# Mutations in a minibinder against a DUF2274 protein

Target, a DUF2274 domain-containing protein from Alphaproteobacteria: MAKLKISELPDEKPVKITLELSASVFRDLQAYAAAVGRHSDQPANDLGRLASAMVARFMATDRAFAKSKRIPVPKIK

Starting binder, 70 residues: SNIYRMTIIKYPALGMIVNIIAPIGSRVYDIQISYRGRIYLRVITAKSPEEAERKAEEVVEEVLEEAAAQ

This is the structural model for those sequences.
């Protein structure tokens, strides 16, 4: 009755990112979190969660970036 | 200080997010921990961002113990 002991190891690593924000941007981030909290049933005072969502939205909506990920199709002529 | 450092650490196995926040050059760090739908707020002192991260690990353990006590 040995279980698969090896399979439990590596997908648990923390994921870390560090941001340096001007004070005005930091205050705007705090204000944005407050505004989201007024219009949502989720707590929005987790600034890291909010910043992550903003990055995800940017990546999802930047058409130039989405286009650059495709394999180029050569055009002759 | 006019620049803030914000380090975001996600622990997928725990479902926990840790934010470590301070103005550059400050020894006073705000720790925000999101865990099981609650936000835990702590203030620590540290001489460097690396020390703040080590102290934040202690805060994580306190939060886990607090959450387990209910």
């Amino acid at each position: 009755m040995a279980k698969l002991k090896i399979s439990e190891l590596p997908d648990e690593k923390p994921v870390k990112i560090t941001l340096e924000l001007s004070a005005s941007v930091f205050r705007d981030l705090q204000a944005y979190a407050a505004a989201v909290g007024r219009h949502s049933d989720q707590p929005a005072n987790d600034l890291g969660r909010l910043a992550s969502a903003m990055v995800a939205r940017f990546m999802a909506t930047d058409r130039a970036f989405a286009k650059s990920k495709r394999i180029p199709v050569p055009k002759i002529k | 200080s006019n620049i803030y450092r914000m380090t975001i650490i996600k622990y997928p196995a725990l479902g926990m997010i840790v934010n470590i926040i301070a103005p550059i050059g400050s020894r006073v760090y705000d720790i925000q921990i999101s865990y099981r739908g609650r936000i835990y707020l702590r203030v620590i002192t540290a001489k460097s961002p690396e020390e703040a991260e080590r102290k934040a690990e202690e805060v994580v353990e306190e939060v886990l113990e607090e959450a387990a006590a209910q």

The site centers on a target strand, Val15 to Ser22, which pairs with the binder's first strand through backbone hydrogen bonds. Binder Tyr4, Met6 and Ile21 meet a hydrophobic patch that includes target Phe26, Leu29 and Leu47. Binder Arg5 and Glu53 form salt bridges with target Glu20 and Lys16, respectively.

All structures and binding outcomes here are computed, not measured. Each design is compared with the reference, the best design so far, initially the starting binder. Mutations are always in the binder.

## Design 1: Thr7→Arg, Ile9→Asn, Ile17→Pro, Gln32→Ala

Thr7 hydrogen-bonds to target Thr18 and, like Ile9, lies against target Lys16. Binder Ile17 contacts target Arg49, and Gln32 grazes target Asn45 to Leu47. The combination is predicted to be strongly unfavorable for binding. No reliable pose emerges. Proline may disrupt the second strand and arginine may repel Lys16, but neither effect is isolated.

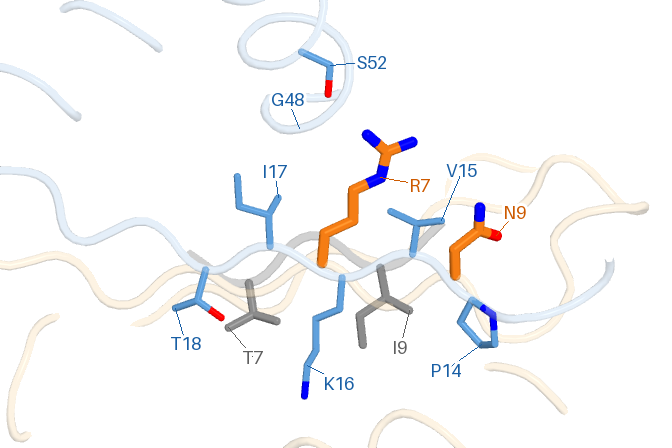
Thr7→Arg and Ile9→Asn laid onto the reference pose near target Lys16 and Thr18, with old side chains gray, new ones orange and target residues blue. In every panel, a dashed line is a polar contact in that particular model; a bond that most other predictions lack is treated as absent in the text.

## Design 2: Ile3→Met, Ser34→Lys, Glu53→Arg

Ile3 rests on target Glu20 to Ser22, Ser34 brushes target Asp46, and Glu53 pairs with target Lys16. According to the model, these mutations likely diminish binding greatly. The binder's placement becomes uncertain. One plausible cause is the charge reversal at 53, which would turn attraction to Lys16 into repulsion.

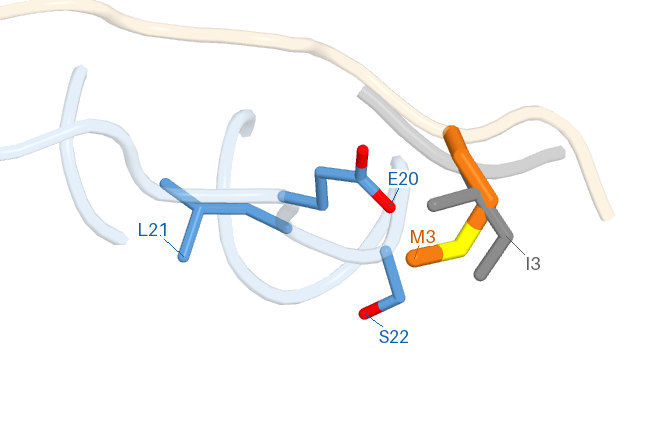
Ile3→Met beside target Glu20, Leu21 and Ser22.

## Design 3: Ile3→Tyr, Met6→Tyr, Glu53→Trp

Aromatic residues replace Ile3, the salt-bridging Glu53, and Met6, which reaches target Leu29 and Leu47. This may render the binder less potent than the reference, by prediction. The complex is not modelled with confidence. A rigid ring may fit the hydrophobic patch less well than flexible methionine, and tryptophan cannot balance the charge of target Lys16.

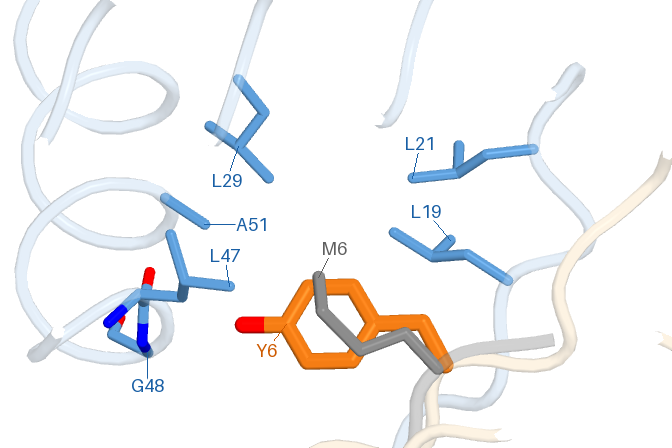
Met6→Tyr among target Leu19, Leu21, Leu29 and Leu47.

## Design 4: Thr7→His, Asn19→Val, Glu53→Met

Thr7 bonds to target Thr18, Asn19 sits at the edge of target Asp46 to Gly48, and Glu53 engages target Lys16. Predicted binding by this variant trails the reference by a wide margin. With no dependable pose, the cause is unclear, although the mutations remove both the threonine hydroxyl and the salt bridge's acid.

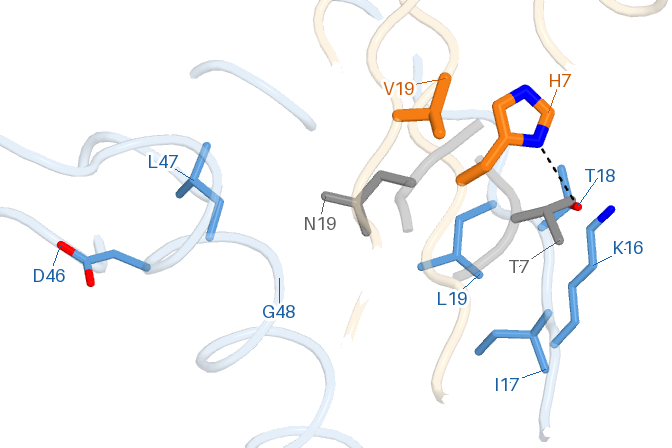
Thr7→His and Asn19→Val near target Thr18, Leu47 and Gly48.

## Design 5: Arg5→Phe, Thr7→Ile, Lys10→Ala, Ile39→Val

Arg5 pairs with target Glu20, Thr7 and Lys10 hydrogen-bond to target Thr18 and Ser52, and Ile39 contacts target Asp46. The modelled complex is probably looser than the reference. Its geometry is uncertain. Three polar side chains disappear together, so the paired strands may need polar partners as well as hydrophobic bulk.

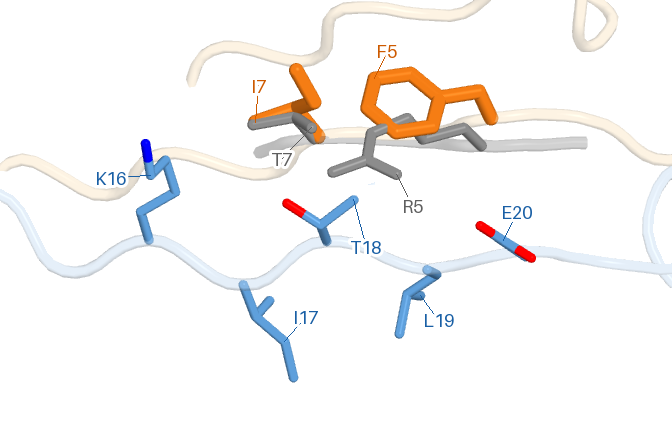
Thr7→Ile and Arg5→Phe opposite target Lys16, Thr18 and Glu20.

## Design 6: Met6→Arg, Ile9→Trp, Pro12→Asp, Asn19→Trp

Met6 occupies the hydrophobic patch and Ile9 lies on target Lys16. Pro12 and Asn19 make only marginal contact, near target Glu12 and Gly48 respectively. Against the reference, this design likely loses heavily on predicted binding. The model settles on no pose. Burying arginine among leucines would be costly, and either tryptophan could crowd the interface.

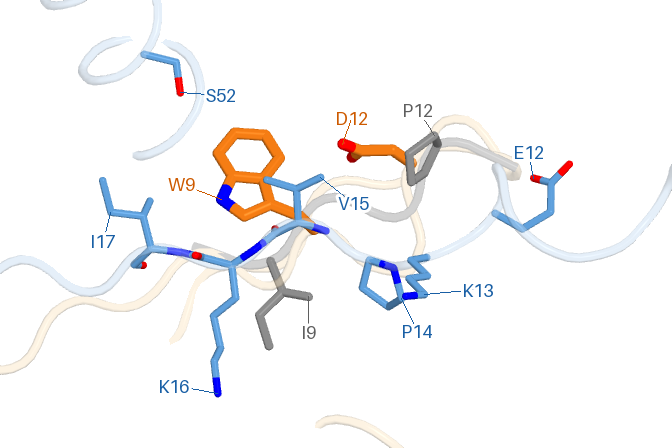
Ile9→Trp and Pro12→Asp laid onto the reference pose near target Glu12, Pro14 and Lys16.

## Design 7: Ile8→Val, Gln32→Leu

Ile8 bonds through its backbone to target Ile17 and packs against that residue and Gly48. Gln32 lightly touches the target's Asn45 loop. The pair is computed to be unfavorable for binding. Val8 keeps the backbone bond and Gly48 contact but no longer packs against target Ile17, while Leu32 meets target Asn45. Valine may underfill its space, or leucine may suit the polar loop poorly.

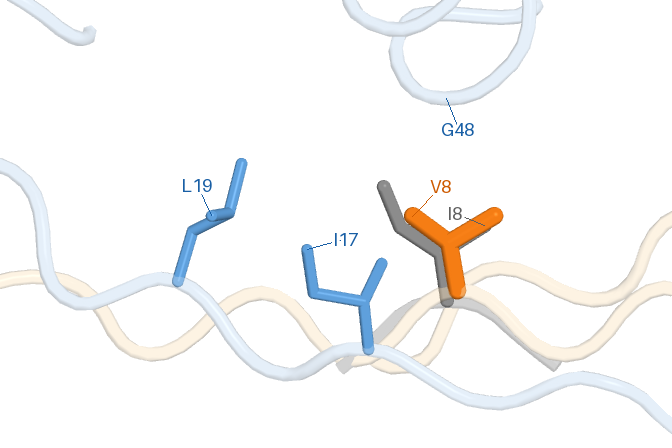
Ile8→Val beside target Ile17, Leu19 and Gly48.

## Design 8: Ile17→Leu, Leu41→Asp

Binder Ile17 contacts target Arg49, whereas Leu41 has no consistent partner. The model indicates that these mutations likely enhance binding, and both enter the reference.

Leu17 covers target Gly48 as well as Arg49, and Asp41 just reaches target Asn45. Met6 gains target Phe26, Asn19 settles on target Gly48, and Gln32 hydrogen-bonds to the target Leu47 backbone. Ile8 loses its packing on target Ile17, and Lys10 its bond to target Ser52. Leucine's different branching may seat the sheet better over the small glycine, though Asp41 could contribute.

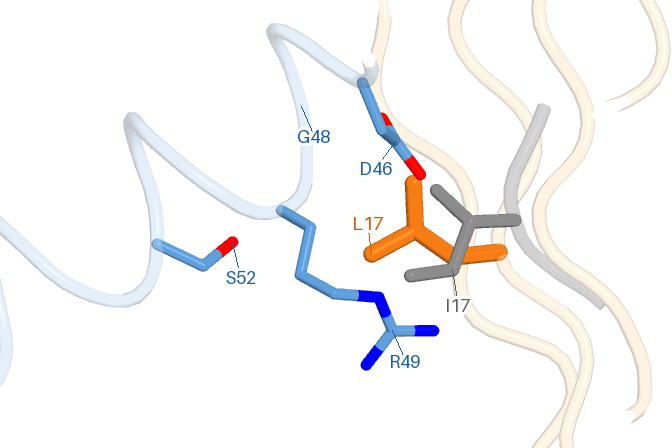
Ile17→Leu near target Gly48 and Arg49.

## Design 9: Met6→Val, Asn19→Phe, Val60→Ala, Ala68→Glu

Met6 now touches target Phe26 and Leu29, and Asn19 lies on target Gly48. Helix residues Val60 and Ala68 have no stable target contact. The prediction is that these mutations may leave the binder far less potent. No trustworthy pose results. Valine may be too short for the patch, and phenylalanine may fit poorly against Gly48.

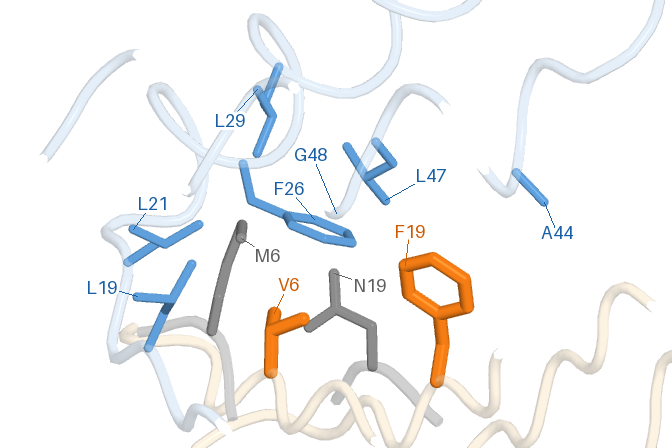
Met6→Val and Asn19→Phe near target Phe26, Leu29 and Gly48.

## Design 10: Pro12→Lys, Leu17→Phe, Gln32→Gly, Ser34→Glu

Pro12 contacts target Glu12, Leu17 covers target Gly48 and Arg49, and Ser34 also meets Arg49. Gln32 bonds to the target backbone at Asn45 and Leu47. Computed binding falls short of the reference.

Phe17 keeps both contacts, but Lys12 only skims its partner and Gly32 loses its bonds. Glu34 forms a salt bridge with target Arg49 while approaching the like-charged Asp46, which may cancel the benefit. Met6 also loses target Phe26, and Ile39 loses target Asp46.

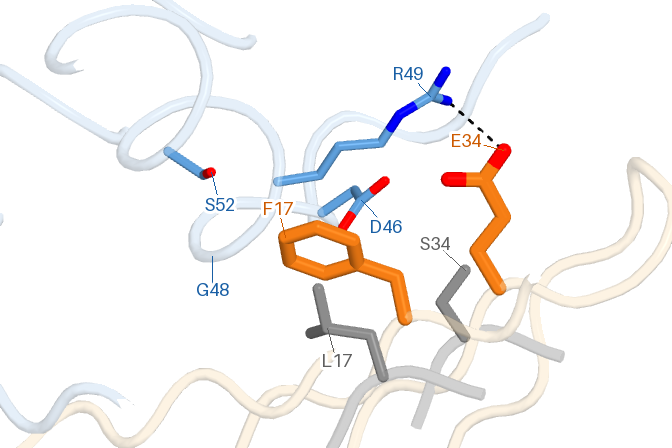
Leu17→Phe and Ser34→Glu beside target Asp46, Gly48 and Arg49.

## Design 11: Ile3→His, Ile21→Gln

Ile3 lies on target Glu20 and Leu21, and Ile21 on target Phe26. In predicted binding, the variant is probably indistinguishable from the reference, which is retained. His3 shifts toward target Leu21 and Ser22, Gln21 still contacts Phe26, and binder Ile24 picks up target Glu20. Both positions appear to tolerate a polar residue that preserves some packing.

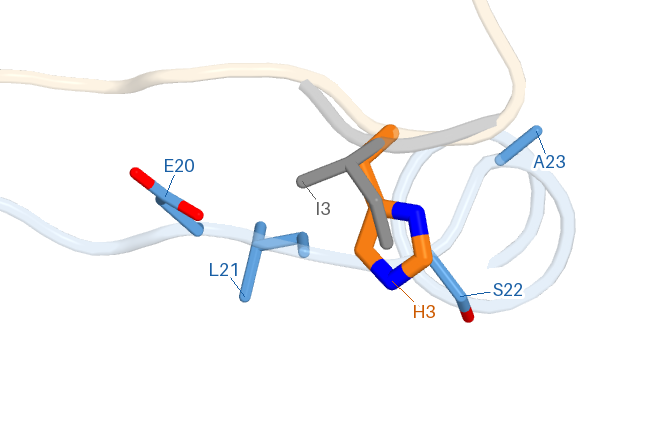
Ile3→His alongside target Glu20 to Ala23.

## Design 12: Ile3→Val, Gln32→Thr

Smaller residues replace Ile3, on the target strand, and Gln32, which bonds to the target loop's backbone. This design likely ties with the reference on modelled binding and is not adopted. Val3 retains only target Glu20, and Thr32 scarcely reaches target Asn45. Ile8 regains target Ile17 while Met6 loses target Phe26. The glutamine's hydrogen bonds therefore seem dispensable in this setting.

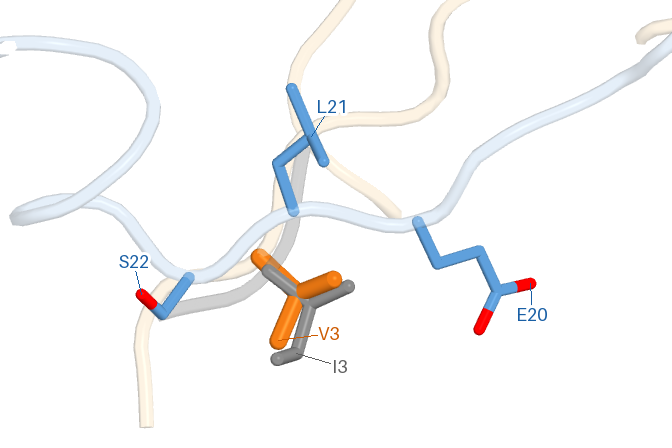
Ile3→Val next to target Glu20, Leu21 and Ser22.

## Design 13: Ala13→Lys, Tyr29→Arg, Glu61→Val

Ala13 grazes target Glu12, while Tyr29 and Glu61 lack steady contacts. The set is predicted to be neutral for binding, leaving the reference unchanged.

Lys13 packs against target Glu12 and bonds to it through the backbone, Val61 meets target Leu9, and Arg29 has no partner. Met6, Ile9 and Tyr11 add target Leu21, Pro14 and Pro10, respectively. These extra contacts do not explain the tie.

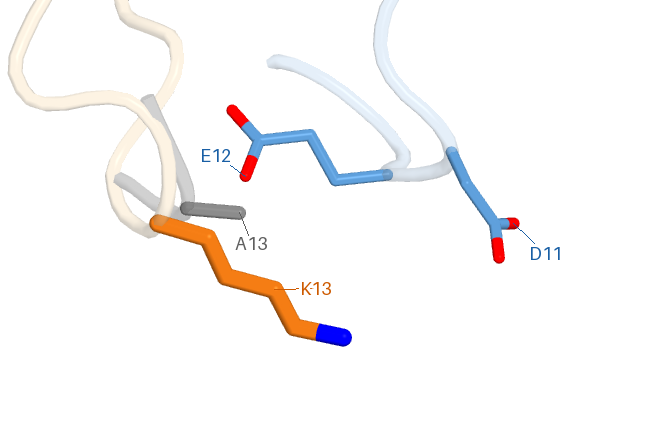
Ala13→Lys near target Asp11 and Glu12, with the old binder laid onto the new pose.

## Design 14: Asn2→Ser, Ile21→Leu, Ile39→Met, Glu53→Asp

Asn2 makes a backbone bond with target Ala23, and Ile21 contacts target Phe26. Ile39 rests on target Asn45 and Asp46, and Glu53 pairs with target Lys16. By the model's account, these conservative mutations likely weaken binding.

Ser2 and Asp53 preserve the bond and the salt bridge, but Met39 keeps only Asp46. Leu21 and Met6 both draw away from target Phe26, and thinner coverage of that ring may contribute to the loss.

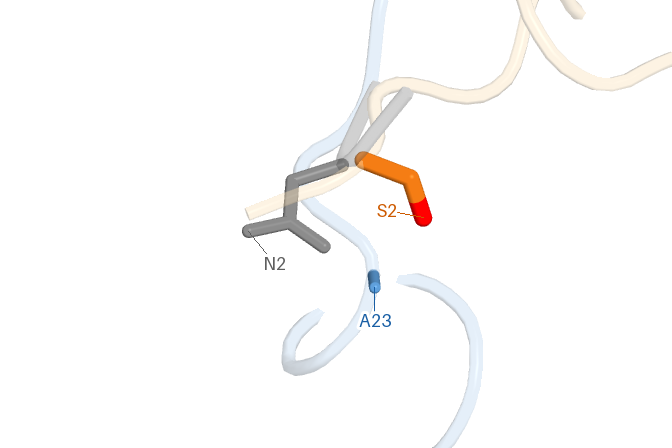
Asn2→Ser beside target Ala23.

## Design 15: Met16→Leu, Ile24→Leu, Glu61→Val

Met16 and Glu61 have no lasting target contact, and Ile24 just touches target Glu20. These mutations may make the binder more potent in the prediction, and all three are carried forward.

Leu24 packs against target Glu20 and Val61 against target Leu9, while Leu16 remains without a partner. Ile9, Tyr11 and Leu14 gain target Pro14, Glu12 and Pro10, respectively. A more hydrophobic helix face plausibly helps hold the target's N-terminal segment. However, Val61 also appears in the neutral design 13, so it cannot take sole credit.

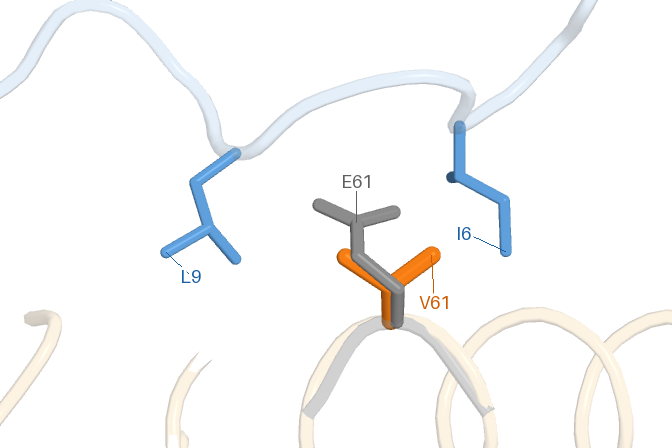
Glu61→Val near target Ile6 and Leu9, with the old binder laid onto the new pose.

## Design 16: Lys10→Val, Ala13→Lys, Leu14→Thr, Glu65→Phe

Lys10 and Ala13 make backbone bonds to target Val15 and Glu12. Leu14 contacts target Pro10, and Glu65 contacts target Ile6. Predicted binding surpasses that of the reference, and this design replaces it.

Val10 keeps its backbone bond, and Lys13 adds packing on target Glu12. Thr14 retains Pro10 and bonds to Glu12 through both backbone and side chain. Tyr11, Leu16 and Leu64 also close around target Pro10, although Phe65 has no steady partner and Ile8 loses target Gly48. Firmer anchoring of this target loop is a likely explanation, with no single mutation isolated.

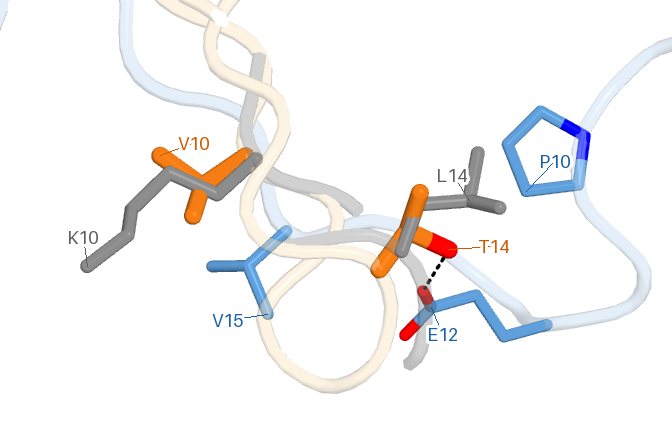
Leu14→Thr and Lys10→Val near target Pro10, Glu12 and Val15.

## Design 17: Ile8→Phe, Ile9→Leu, Leu16→Phe, Arg38→Ile

Ile8 pairs with the backbone of target Ile17, Ile9 covers target Pro14 and Lys16, and Leu16 touches target Pro10. Arg38 has no regular partner. The modelled complex is probably much looser than the reference.

Phe8 reaches target Leu19 and Gly48, Leu9 keeps its contacts, and neither Phe16 nor Ile38 engages the target. Gly15 and Leu17 lose target Arg49, and Asn19 loses target Gly48. The ring at 8 may wedge the second strand away from the target helix.

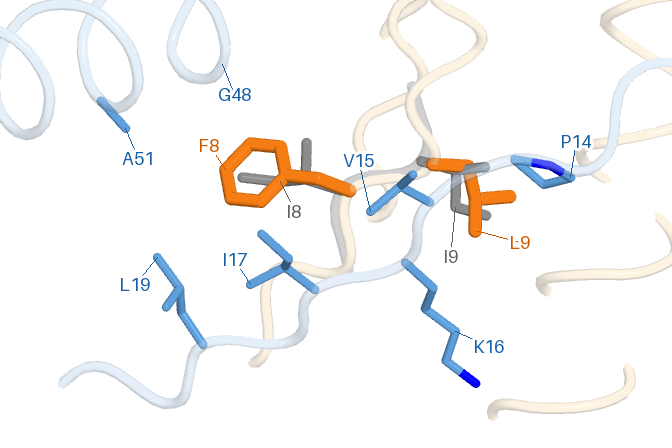
Ile8→Phe and Ile9→Leu near target Pro14, Lys16, Leu19 and Gly48.

## Design 18: Ile3→Tyr, Thr7→Met, Gly15→Tyr, Glu57→Ile

Ile3 contacts target Glu20 and Leu21, and Thr7 hydrogen-bonds to target Thr18. The Gly15 backbone bonds to target Arg49, and Glu57 lies on target Leu9. Against the reference, this design likely loses on computed binding.

Tyr3 moves toward target Ser22 and Ile57 keeps Leu9. Met7 touches Thr18 without a hydrogen bond, and both Tyr15 and Ser34 lack the earlier backbone bonds to Arg49. These polar losses may account for the decline.

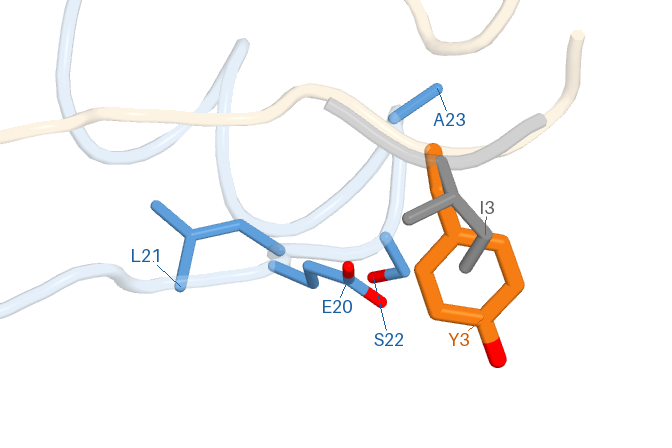
Ile3→Tyr alongside target Glu20 to Ala23.

## What the target wants from a binder

Design 16 is the best overall, with a confidently modelled interface and far better predicted binding than the start. It carries Lys10→Val, Ala13→Lys, Leu14→Thr, Met16→Leu, Ile17→Leu, Ile24→Leu, Leu41→Asp, Glu61→Val and Glu65→Phe.

Final sequence: SNIYRMTIIVYPKTGLLVNIIAPLGSRVYDIQISYRGRIYDRVITAKSPEEAERKAEEVVVEVLFEAAAQ

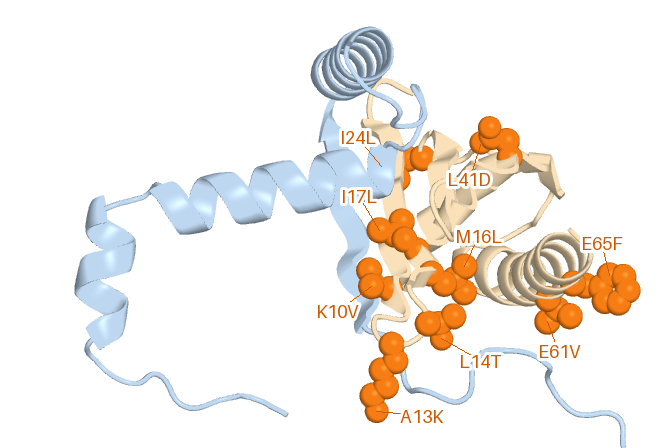
The final complex, with the target pale blue, the binder pale orange and side chains that differ from the start as orange spheres.

The predictions favor a strand, binder residues 2 to 10, paired with target Val15 to Ala23. Along it, they favor aromatic Tyr4 and flexible Met6 on the hydrophobic patch, a hydroxyl at 7 for target Thr18, and isoleucines at 8 and 9. Arg5 and Glu53 supply opposite charges for target Glu20 and Lys16. Positions 3 and 21 accept some substitutions.

At target Asn45 to Arg49, the favored arrangement is Leu17 and compact Gly15, Asn19 and Ser34, with Asp41 hydrogen-bonding to Asn45. The target's Glu8 to Glu12 segment suits hydrogen bonding from Lys13 and Thr14, together with hydrophobic packing from Tyr11, Leu16, Val60, Val61 and Leu64.

The predictions disfavor designs that replace Met6, Thr7 or Asn19, remove the acid at 53, put a ring at 8 or 15, or charge position 34. Because the mutations occur in groups, these position-level preferences remain inferences.